# Editing an antibody Fv against a Microscilla isomerase

Target, a putative 5-carboxymethyl-2-hydroxymuconate delta-isomerase from Microscilla (possibly one domain of it): MPHFVIECNQSIIERKKPEEVVQAVFDVANASGLFDVQNIKVRLNPYQYYLTANTQADFIHVFARIMEGRTTEMKSILAKKITACLVEMFPNVASVSVDVSDLEKATYCNKRMLS

Starting antibody Fv: VH: QVQLVESGGGLVKPGGSLRLSCAASGFTFSKYAMTWIRQAPGQGLEWVSYIGSDGILIYYADSVKGRFTISRDNAKNSLFLQMNSLRVEDTAVYYCARYTIIWGNDVWGQGTTVTVSS VL: DIQMTQSPSSLSASVGDRVTITCRASQSILNILNWYQQKPGKAPKLLIYAASYLQSGVPSRFSGSGSGTDFTLTISSLQPEDFATYYCQQTLLLSSYTFGQGTRLEIK

The two are predicted to dock like this:
Amino acid sequence: MPHFVIECNQSIIERKKPEEVVQAVFDVANASGLFDVQNIKVRLNPYQYYLTANTQADFIHVFARIMEGRTTEMKSILAKKITACLVEMFPNVASVSVDVSDLEKATYCNKRMLS
Amino acid sequence: QVQLVESGGGLVKPGGSLRLSCAASGFTFSKYAMTWIRQAPGQGLEWVSYIGSDGILIYYADSVKGRFTISRDNAKNSLFLQMNSLRVEDTAVYYCARYTIIWGNDVWGQGTTVTVSS
Amino acid sequence: DIQMTQSPSSLSASVGDRVTITCRASQSILNILNWYQQKPGKAPKLLIYAASYLQSGVPSRFSGSGSGTDFTLTISSLQPEDFATYYCQQTLLLSSYTFGQGTRLEIK
């Protein structure tokens, strides 16, 4: 059920294959031990129009939505390691950020829950 | 019950090869990244290699790159280190260790000894 | 690569002493630092993760602090079983997991 949405400007994926970026985030999530591997979902959404620091400087942001019940420290470590992974891949991109937020059990639904 | 057991160590001449194995039990092996960490006699700990839980992401220390190959077989709960072109400085106790992003190396095997000498 | 430098390299202390071991990273590793204890002939044992959190089963006399580049492991009242070698480790970057050189704690 965890979802990782990578947002970036188009030129990021012109310089590095998008499947490498997706795989890197997947591997960090998988290595965390917080999730079953078959439940991890990662996708990348590139933007043509954007502003960063009032220019078209590069950016990468990851929205990580995970099921509630993990501690703040677990979520903090996950965010830090995803960020560090992306900074290593893109050392010249100044704007790299990750936020980790909870999926509320009461408002979350998937196909398995309908059986 | 969580356990890692290394095997395959021994005495080998410089330029030789060895294959280390690590058998995992008491946990779902396919959910965890694995590492090899070594310790030369009287020396500190040195990370050797990393393999992601699905076997795709692989890293090596510069000192072993091109000579060592890490692999895993998740169906057999096994981790491997193929060591080629061995050198005297590769003499060490080799540990397999489970890795988690949150807790680091939280489970270690007992180690297997590799001695490279003429 | 991120270098990890421990201080001191060795230390003599008596049972009951307060002991402090430091670890310095060559660049910021935020709080992504682990501490391990190793007794002769044994595998290392995880003591502390994320700079300050005790692993399950570790006595409360052990504590960790720090962030960025400077980190400290403290034993508040040294016990006979605490004589060992202690290692710090950074795991911020997947491409390298570097250990400090170790601090050997000996009985005075």
């Amino acid at each position: 059920m965890p979802h990782f949405v990578i947002e970036c400007n188009q030129s990021i994926i012109e310089r590095k294959k998008p499947e490498e970026v997706v795989q890197a985030v997947f591997d960090v999530a998988n290595a965390s031990g917080l999730f079953d591997v078959q439940n991890i979902k990662v996708r990348l959404n590139p933007y043509q129009y954007y502003l960063t620091a009032n220019t078209q400087a590069d950016f990468i942001h990851v929205f990580a939505r995970i099921m509630e019940g993990r501690t703040t420290e677990m979520k903090s470590i996950l965010a830090k390691k995803i960020t560090a992974c992306l900074v290593e891949m893109f050392p010249n991109v100044a704007s790299v950020s990750v936020d980790v937020s909870d999926l509320e059990k009461a408002t979350y639904c998937n196909k398995r829950m309908l059986s | 019950q969580v356990q890692l057991v290394e095997s395959g160590g021994g005495l080998v001449k410089p330029g030789g090869s060895l294959r280390l194995s690590c058998a995992a039990s008491g946990f779902t092996f396919s959910k965890y990244a694995m590492t090899w960490i070594r310790q030369a006699p009287g020396q500190g700990l040195e990370w050797v290699s990393y393999i992601g839980s699905d076997g795709i992401l692989i890293y090596y220390a510069d000192s072993v790159k091109g000579r060592f190959t890490i692999s895993r077989d998740n169906a057999k709960n096994s981790l491997f280190l193929q060591m080629n072109s061995l050198r005297v400085e590769d003499t060490a106790v080799y540990y397999c260790a489970r890795y988690t992003i949150i807790w680091g190396n939280d489970v270690w095997g007992q180690g297997t000894t590799v001695t490279v000498s003429s | 690569d991120i270098q990890m430098t421990q201080s001191p390299s060795s230390l003599s202390a008596s049972v009951g002493d307060r002991v402090t071991i430091t670890c310095r990273a060559s660049q910021s590793i935020l709080n992504i630092l682990n501490w391990y204890q190793q007794k002769p002939g044994k595998a290392p044992k995880l003591l502390i993760y994320a700079a300050s959190y005790l692993q399950s089963g570790v006595p409360s006399r052990f504590s960790g602090s720090g962030s960025g580049t400077d980190f400290t492991l403290t034993i508040s009242s040294l016990q006979p079983e605490d004589f060992a070698t202690y290692y710090c480790q950074q795991t911020l970057l997947l491409s390298s997991y570097t250990f400090g050189q170790g601090t050997r704690l000996e009985i005075k």

The site spans two helical stretches of the target, D27 to S32 and E73 to E88, plus the segment from G33 to V37. Each chain is numbered sequentially, without an antibody numbering scheme, and binder residues are marked heavy or light. All structures and binding effects here are computed, not measured. Each variant is compared with the working design, the best one up to that point.

## The CDR loops facing the helices

What does heavy K31->R + I102->R do? Heavy K31 grazes target D36, while heavy I102 rests on target M74 and I77.

Result: The pair is computed to be unfavorable, and no reliable pose emerges. A long, charged side chain may suit that nonpolar patch poorly, but the two edits cannot be separated.

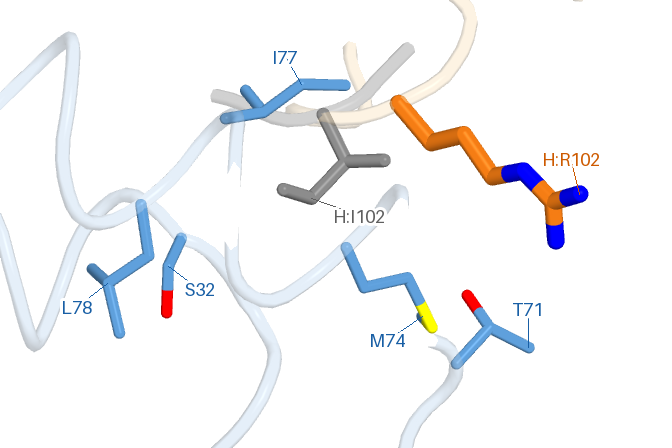
Heavy I102->R near target M74, I77 and L78, with the old side chain gray, the new one orange and target residues blue. Throughout, dashed lines are the polar contacts of just the one model drawn; the text follows the consensus of the predictions, so the two can differ.

How does light L92->W fare? The leucine lies against target A84.

Result: The modelled interface deteriorates. The pose is too uncertain to read contacts from, though tryptophan may be too bulky here.

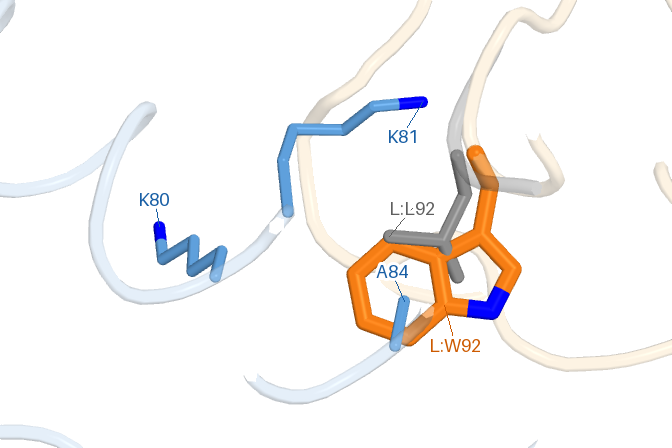
Light L92->W beside target K80, K81 and A84.

What about heavy I56->T? This CDR-H2 isoleucine has no consistent contact with the target.

Result: Predicted affinity is essentially unchanged. Threonine makes no lasting contact either, which probably explains the indifference. The edit is not kept.

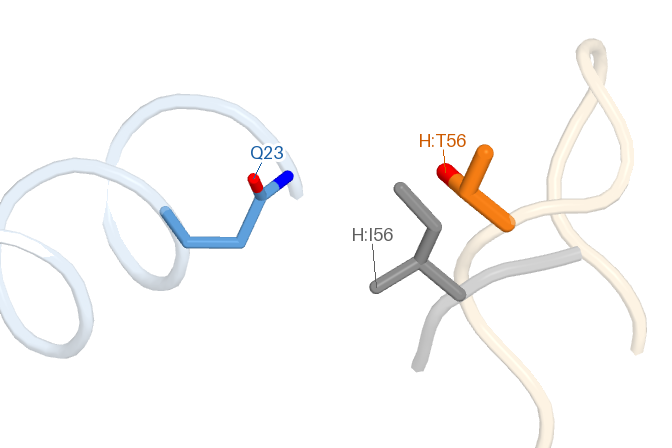
Heavy I56->T with target Q23.

What happens with light L92->A, which shortens the side chain touching target A84?

Result: The modelled interaction gets weaker, with no dependable pose. Since both larger and smaller replacements lose ground, leucine's fit appears to matter.

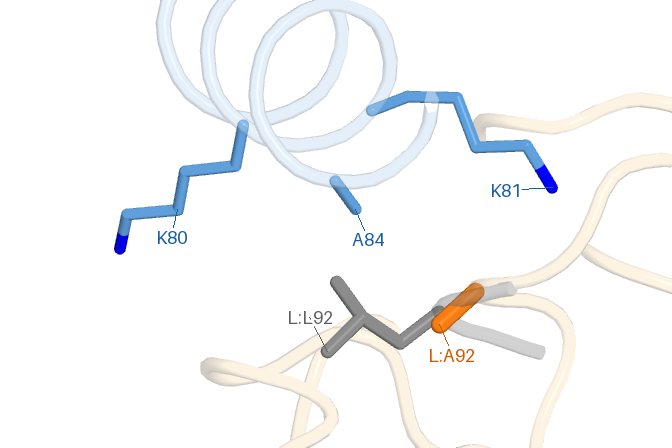
Light L92->A beside target K80, K81 and A84.

What follows from heavy Y99->A? The CDR-H3 tyrosine hydrogen-bonds to target K81.

Result: This edit is expected to reduce affinity, and the binder cannot be placed with confidence. Alanine has neither the hydroxyl for that bond nor the ring that may support the loop.

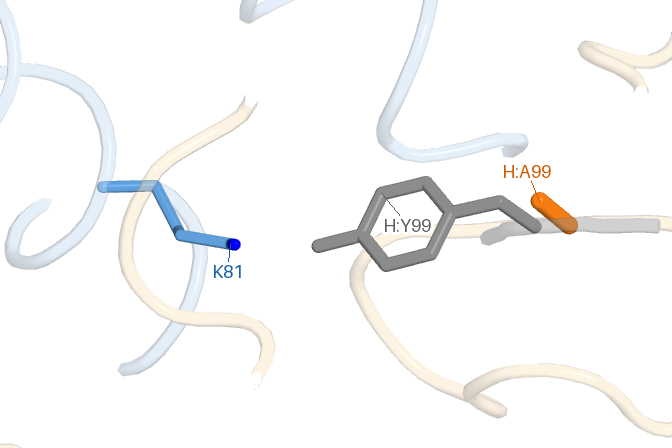
Heavy Y99->A near target K81.

## Around target D27 and K81

How does heavy L57->V compare? The CDR-H2 leucine leans on target D27.

Result: The modelled interface improves, and this variant becomes the working design. Valine touches the same residue, so the contacts do not explain the gain.

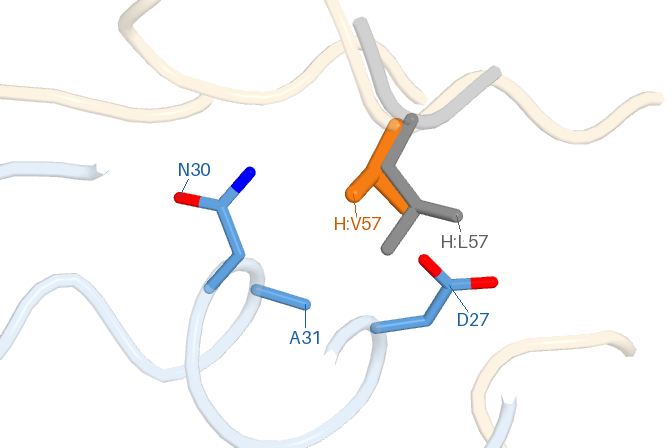
Heavy L57->V near target D27, N30 and A31, with the old binder laid onto the new pose.

What comes of heavy G52->S + light T91->D? Heavy G52 has no regular partner, and light T91 hydrogen-bonds to target K81 through its backbone.

Result: Together they are expected to enhance affinity, and both enter the working design. Light D91 keeps the backbone bond and adds a salt bridge to target K81, while heavy S52 only brushes target N30. Heavy I101 leaves target I77 for A31 and L78, forming a backbone-to-backbone hydrogen bond with A31, and heavy I102 loses touch with target E73. The charge pair is a plausible cause, but this variant alone cannot assign credit.

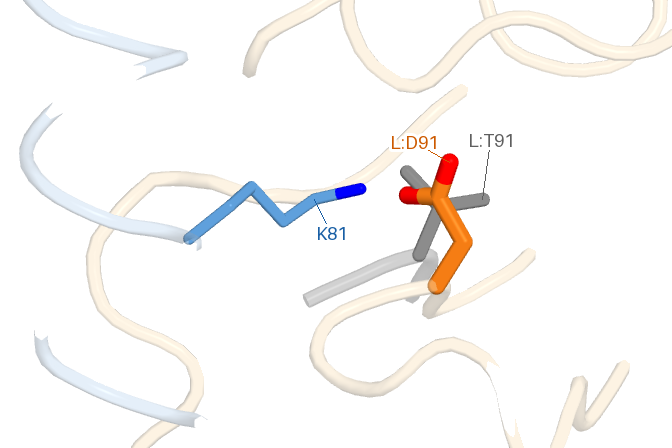
Light T91->D beside target K81.

## Along the helix from target E73 to E88

What is the effect of heavy I102->W? The isoleucine sits on target M74 and I77.

Result: The modelled interaction gets much weaker. Tryptophan keeps target M74 but trades I77 for L34. Heavy I101 loses its hold on target A31 and L78, while heavy Y50 picks up target A31 and heavy D54 bonds to target N30. The patch seems to prefer a compact hydrophobic side chain.

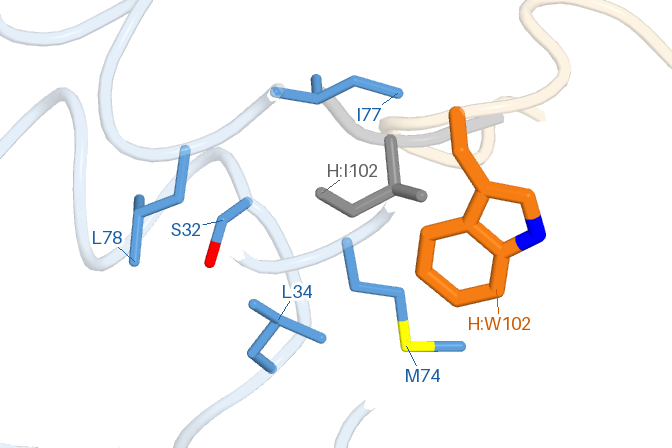
Heavy I102->W among target L34, M74, I77 and L78.

Where does light Y53->R lead? In the working design, this CDR-L2 tyrosine lies against target E73.

Result: The edit is computed to be unfavorable. Arginine could in principle pair with the glutamate, but it finds no stable contact and the pose shifts. Heavy I101 again gives up target A31 and L78 as heavy Y50 and D54 engage. The ring's packing is probably worth more than a charge pair that fails to form.

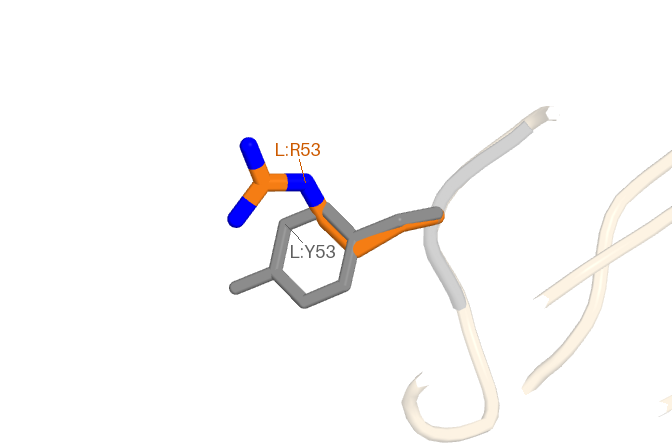
Light Y53->R, with the old binder laid onto the new pose and no target residue near enough to draw.

And light L93->I? The leucine covers target A84 and E88.

Result: The modelled interface deteriorates. Isoleucine only skims both residues, perhaps because branching nearer the backbone changes its reach. The same rearrangement of heavy Y50, D54 and I101 appears, so it is not specific to one edit.

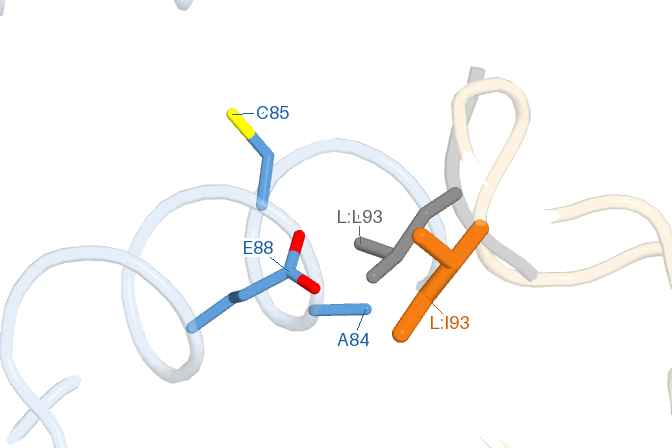
Light L93->I near target A84, C85 and E88.

## CDR-L3 and CDR-H2

What does light D91->T do, with heavy S52 left in place? The aspartate holds target K81 by a salt bridge and a backbone hydrogen bond.

Result: Affinity is expected to fall sharply. The backbone bond survives and light L92 adds its own to the lysine, but the salt bridge is gone. This isolates light D91 as an important part of the earlier pair, most likely through its charge.

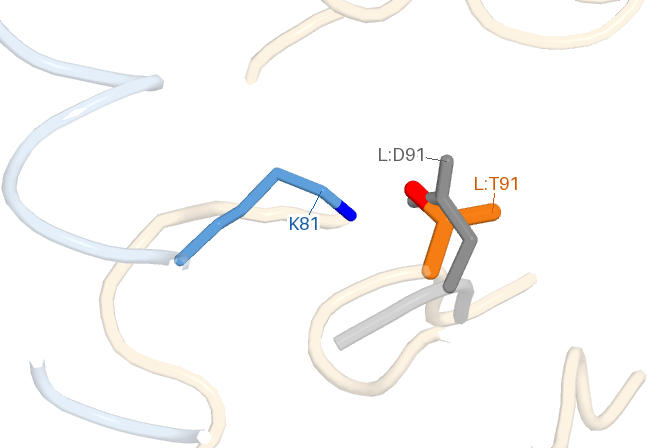
Light D91->T beside target K81.

How does heavy S53->Y turn out? The serine hydrogen-bonds to target N30.

Result: The modelled interaction gets weaker. Tyrosine retains the bond, packs against target N30 and V37, and bonds to the V37 backbone. However, heavy I101 loses its backbone bond to target A31, and light N31 and I32 stop packing on target K80 and K81, respectively. The gains at the edge apparently cost better contacts elsewhere.

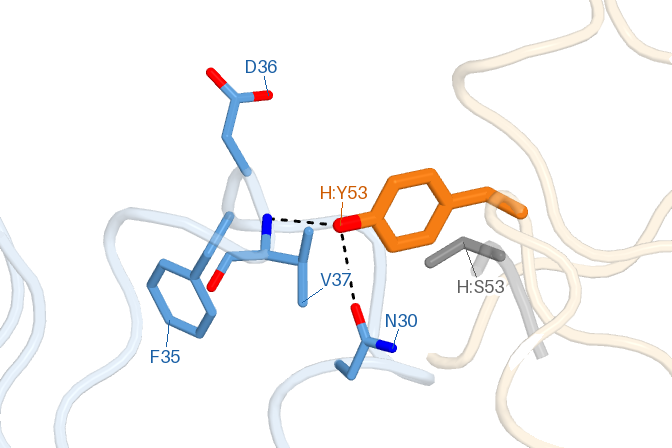
Heavy S53->Y near target N30, F35, D36 and V37.

What about light D91->R, which reverses the charge paired with target K81?

Result: It is computed to be strongly unfavorable. The backbone bond persists, but two positive groups now sit close together. Heavy Y99 also loses its bond to target K81, and heavy I101 leaves target L78. Repulsion and the missing salt bridge are the likely causes.

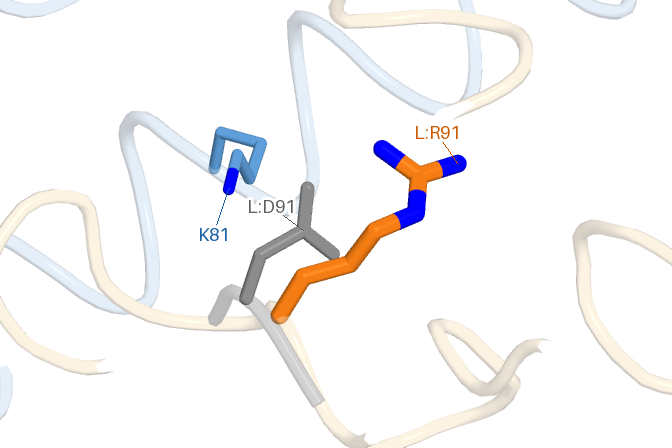
Light D91->R beside target K81.

What happens when light L92->N puts a polar amide where leucine meets target A84?

Result: The modelled interface deteriorates markedly. Asparagine makes only glancing contact with target K81 and A84. Taken with tryptophan and alanine, this suggests the position needs both leucine's size and its nonpolar surface.

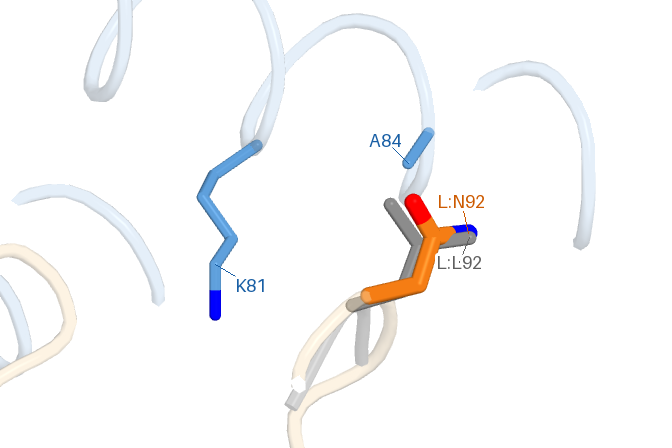
Light L92->N near target K81 and A84.

How does light L94->F fare? The leucine nestles against target D27, V28 and A31.

Result: The edit is expected to reduce affinity greatly. Phenylalanine keeps target D27 and V28 but loses A31. Heavy D54 gains contact with target V37, yet packing is lost between heavy I101 and target L78, and between light N31 and I32 and the target lysines. The rigid ring may keep the binder from seating closely.

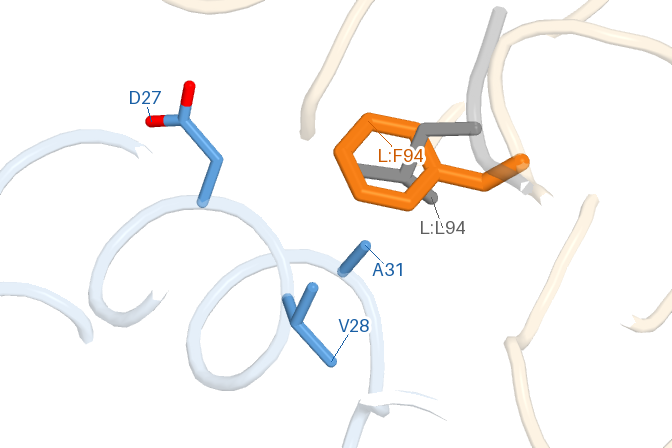
Light L94->F against target D27, V28 and A31.

## CDR-L1 and target K80

What does light N31->D bring? The asparagine hydrogen-bonds to target K80 and packs against it.

Result: The modelled interaction gets stronger, and the edit joins the working design. A salt bridge to target K80 replaces the earlier contacts. Aspartate is nearly the same shape as asparagine, so it probably adds attraction with little disturbance.

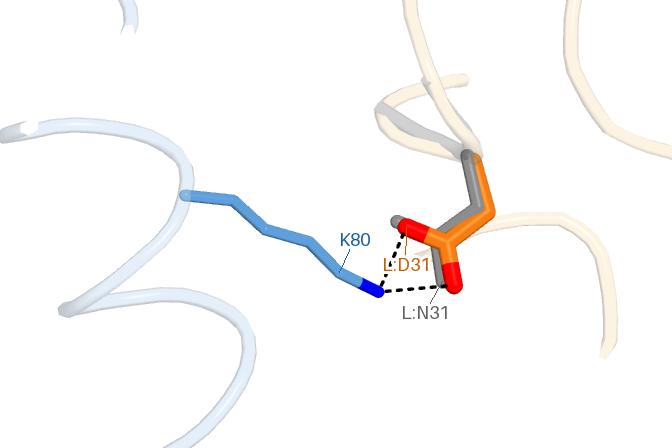
Light N31->D beside target K80.

## The interface as a whole

The best design overall carries heavy G52->S + L57->V and light N31->D + T91->D. Its interface is confidently modelled, and it is predicted to bind far better than the starting Fv.

Final sequence: VH: QVQLVESGGGLVKPGGSLRLSCAASGFTFSKYAMTWIRQAPGQGLEWVSYISSDGIVIYYADSVKGRFTISRDNAKNSLFLQMNSLRVEDTAVYYCARYTIIWGNDVWGQGTTVTVSS VL: DIQMTQSPSSLSASVGDRVTITCRASQSILDILNWYQQKPGKAPKLLIYAASYLQSGVPSRFSGSGSGTDFTLTISSLQPEDFATYYCQQDLLLSSYTFGQGTRLEIK

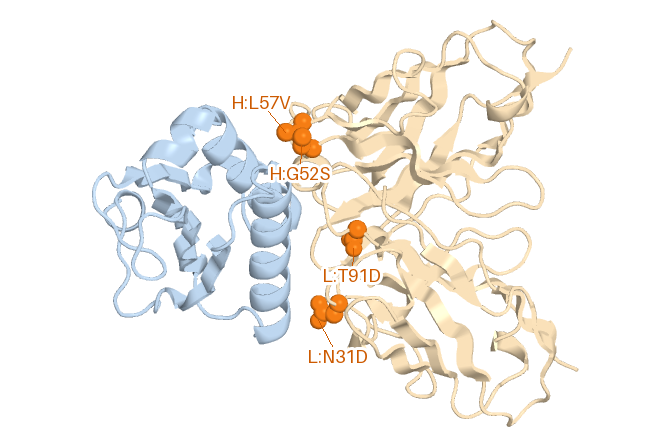
The final complex, with the target pale blue, the binder pale orange and side chains that differ from the start as orange spheres.

What does this target want from a binder?

The predictions favor acidic partners for its neighboring lysines: light D31 for target K80 and light D91 for target K81, with heavy Y99 also bonding to K81.

Around these, they favor medium-sized aliphatic side chains. Heavy I102 covers target M74 and I77, and heavy I101, itself never varied, lies between the helices at target A31 and L78. Light L92 and L93 meet target A84, while light L94 fits against target D27, V28 and A31. At the edges, the preferred residues are light Y53 on target E73, heavy V57 on target D27 and a small, polar heavy S53 at target N30.

The predictions argue against a neutral or positive residue at light 91, arginine at light 53, and shortening, rebranching or adding polarity to the CDR-L3 leucines where tested. They also disfavor large rings at heavy 53 and 102 or light 92 and 94, even where a ring adds contacts of its own.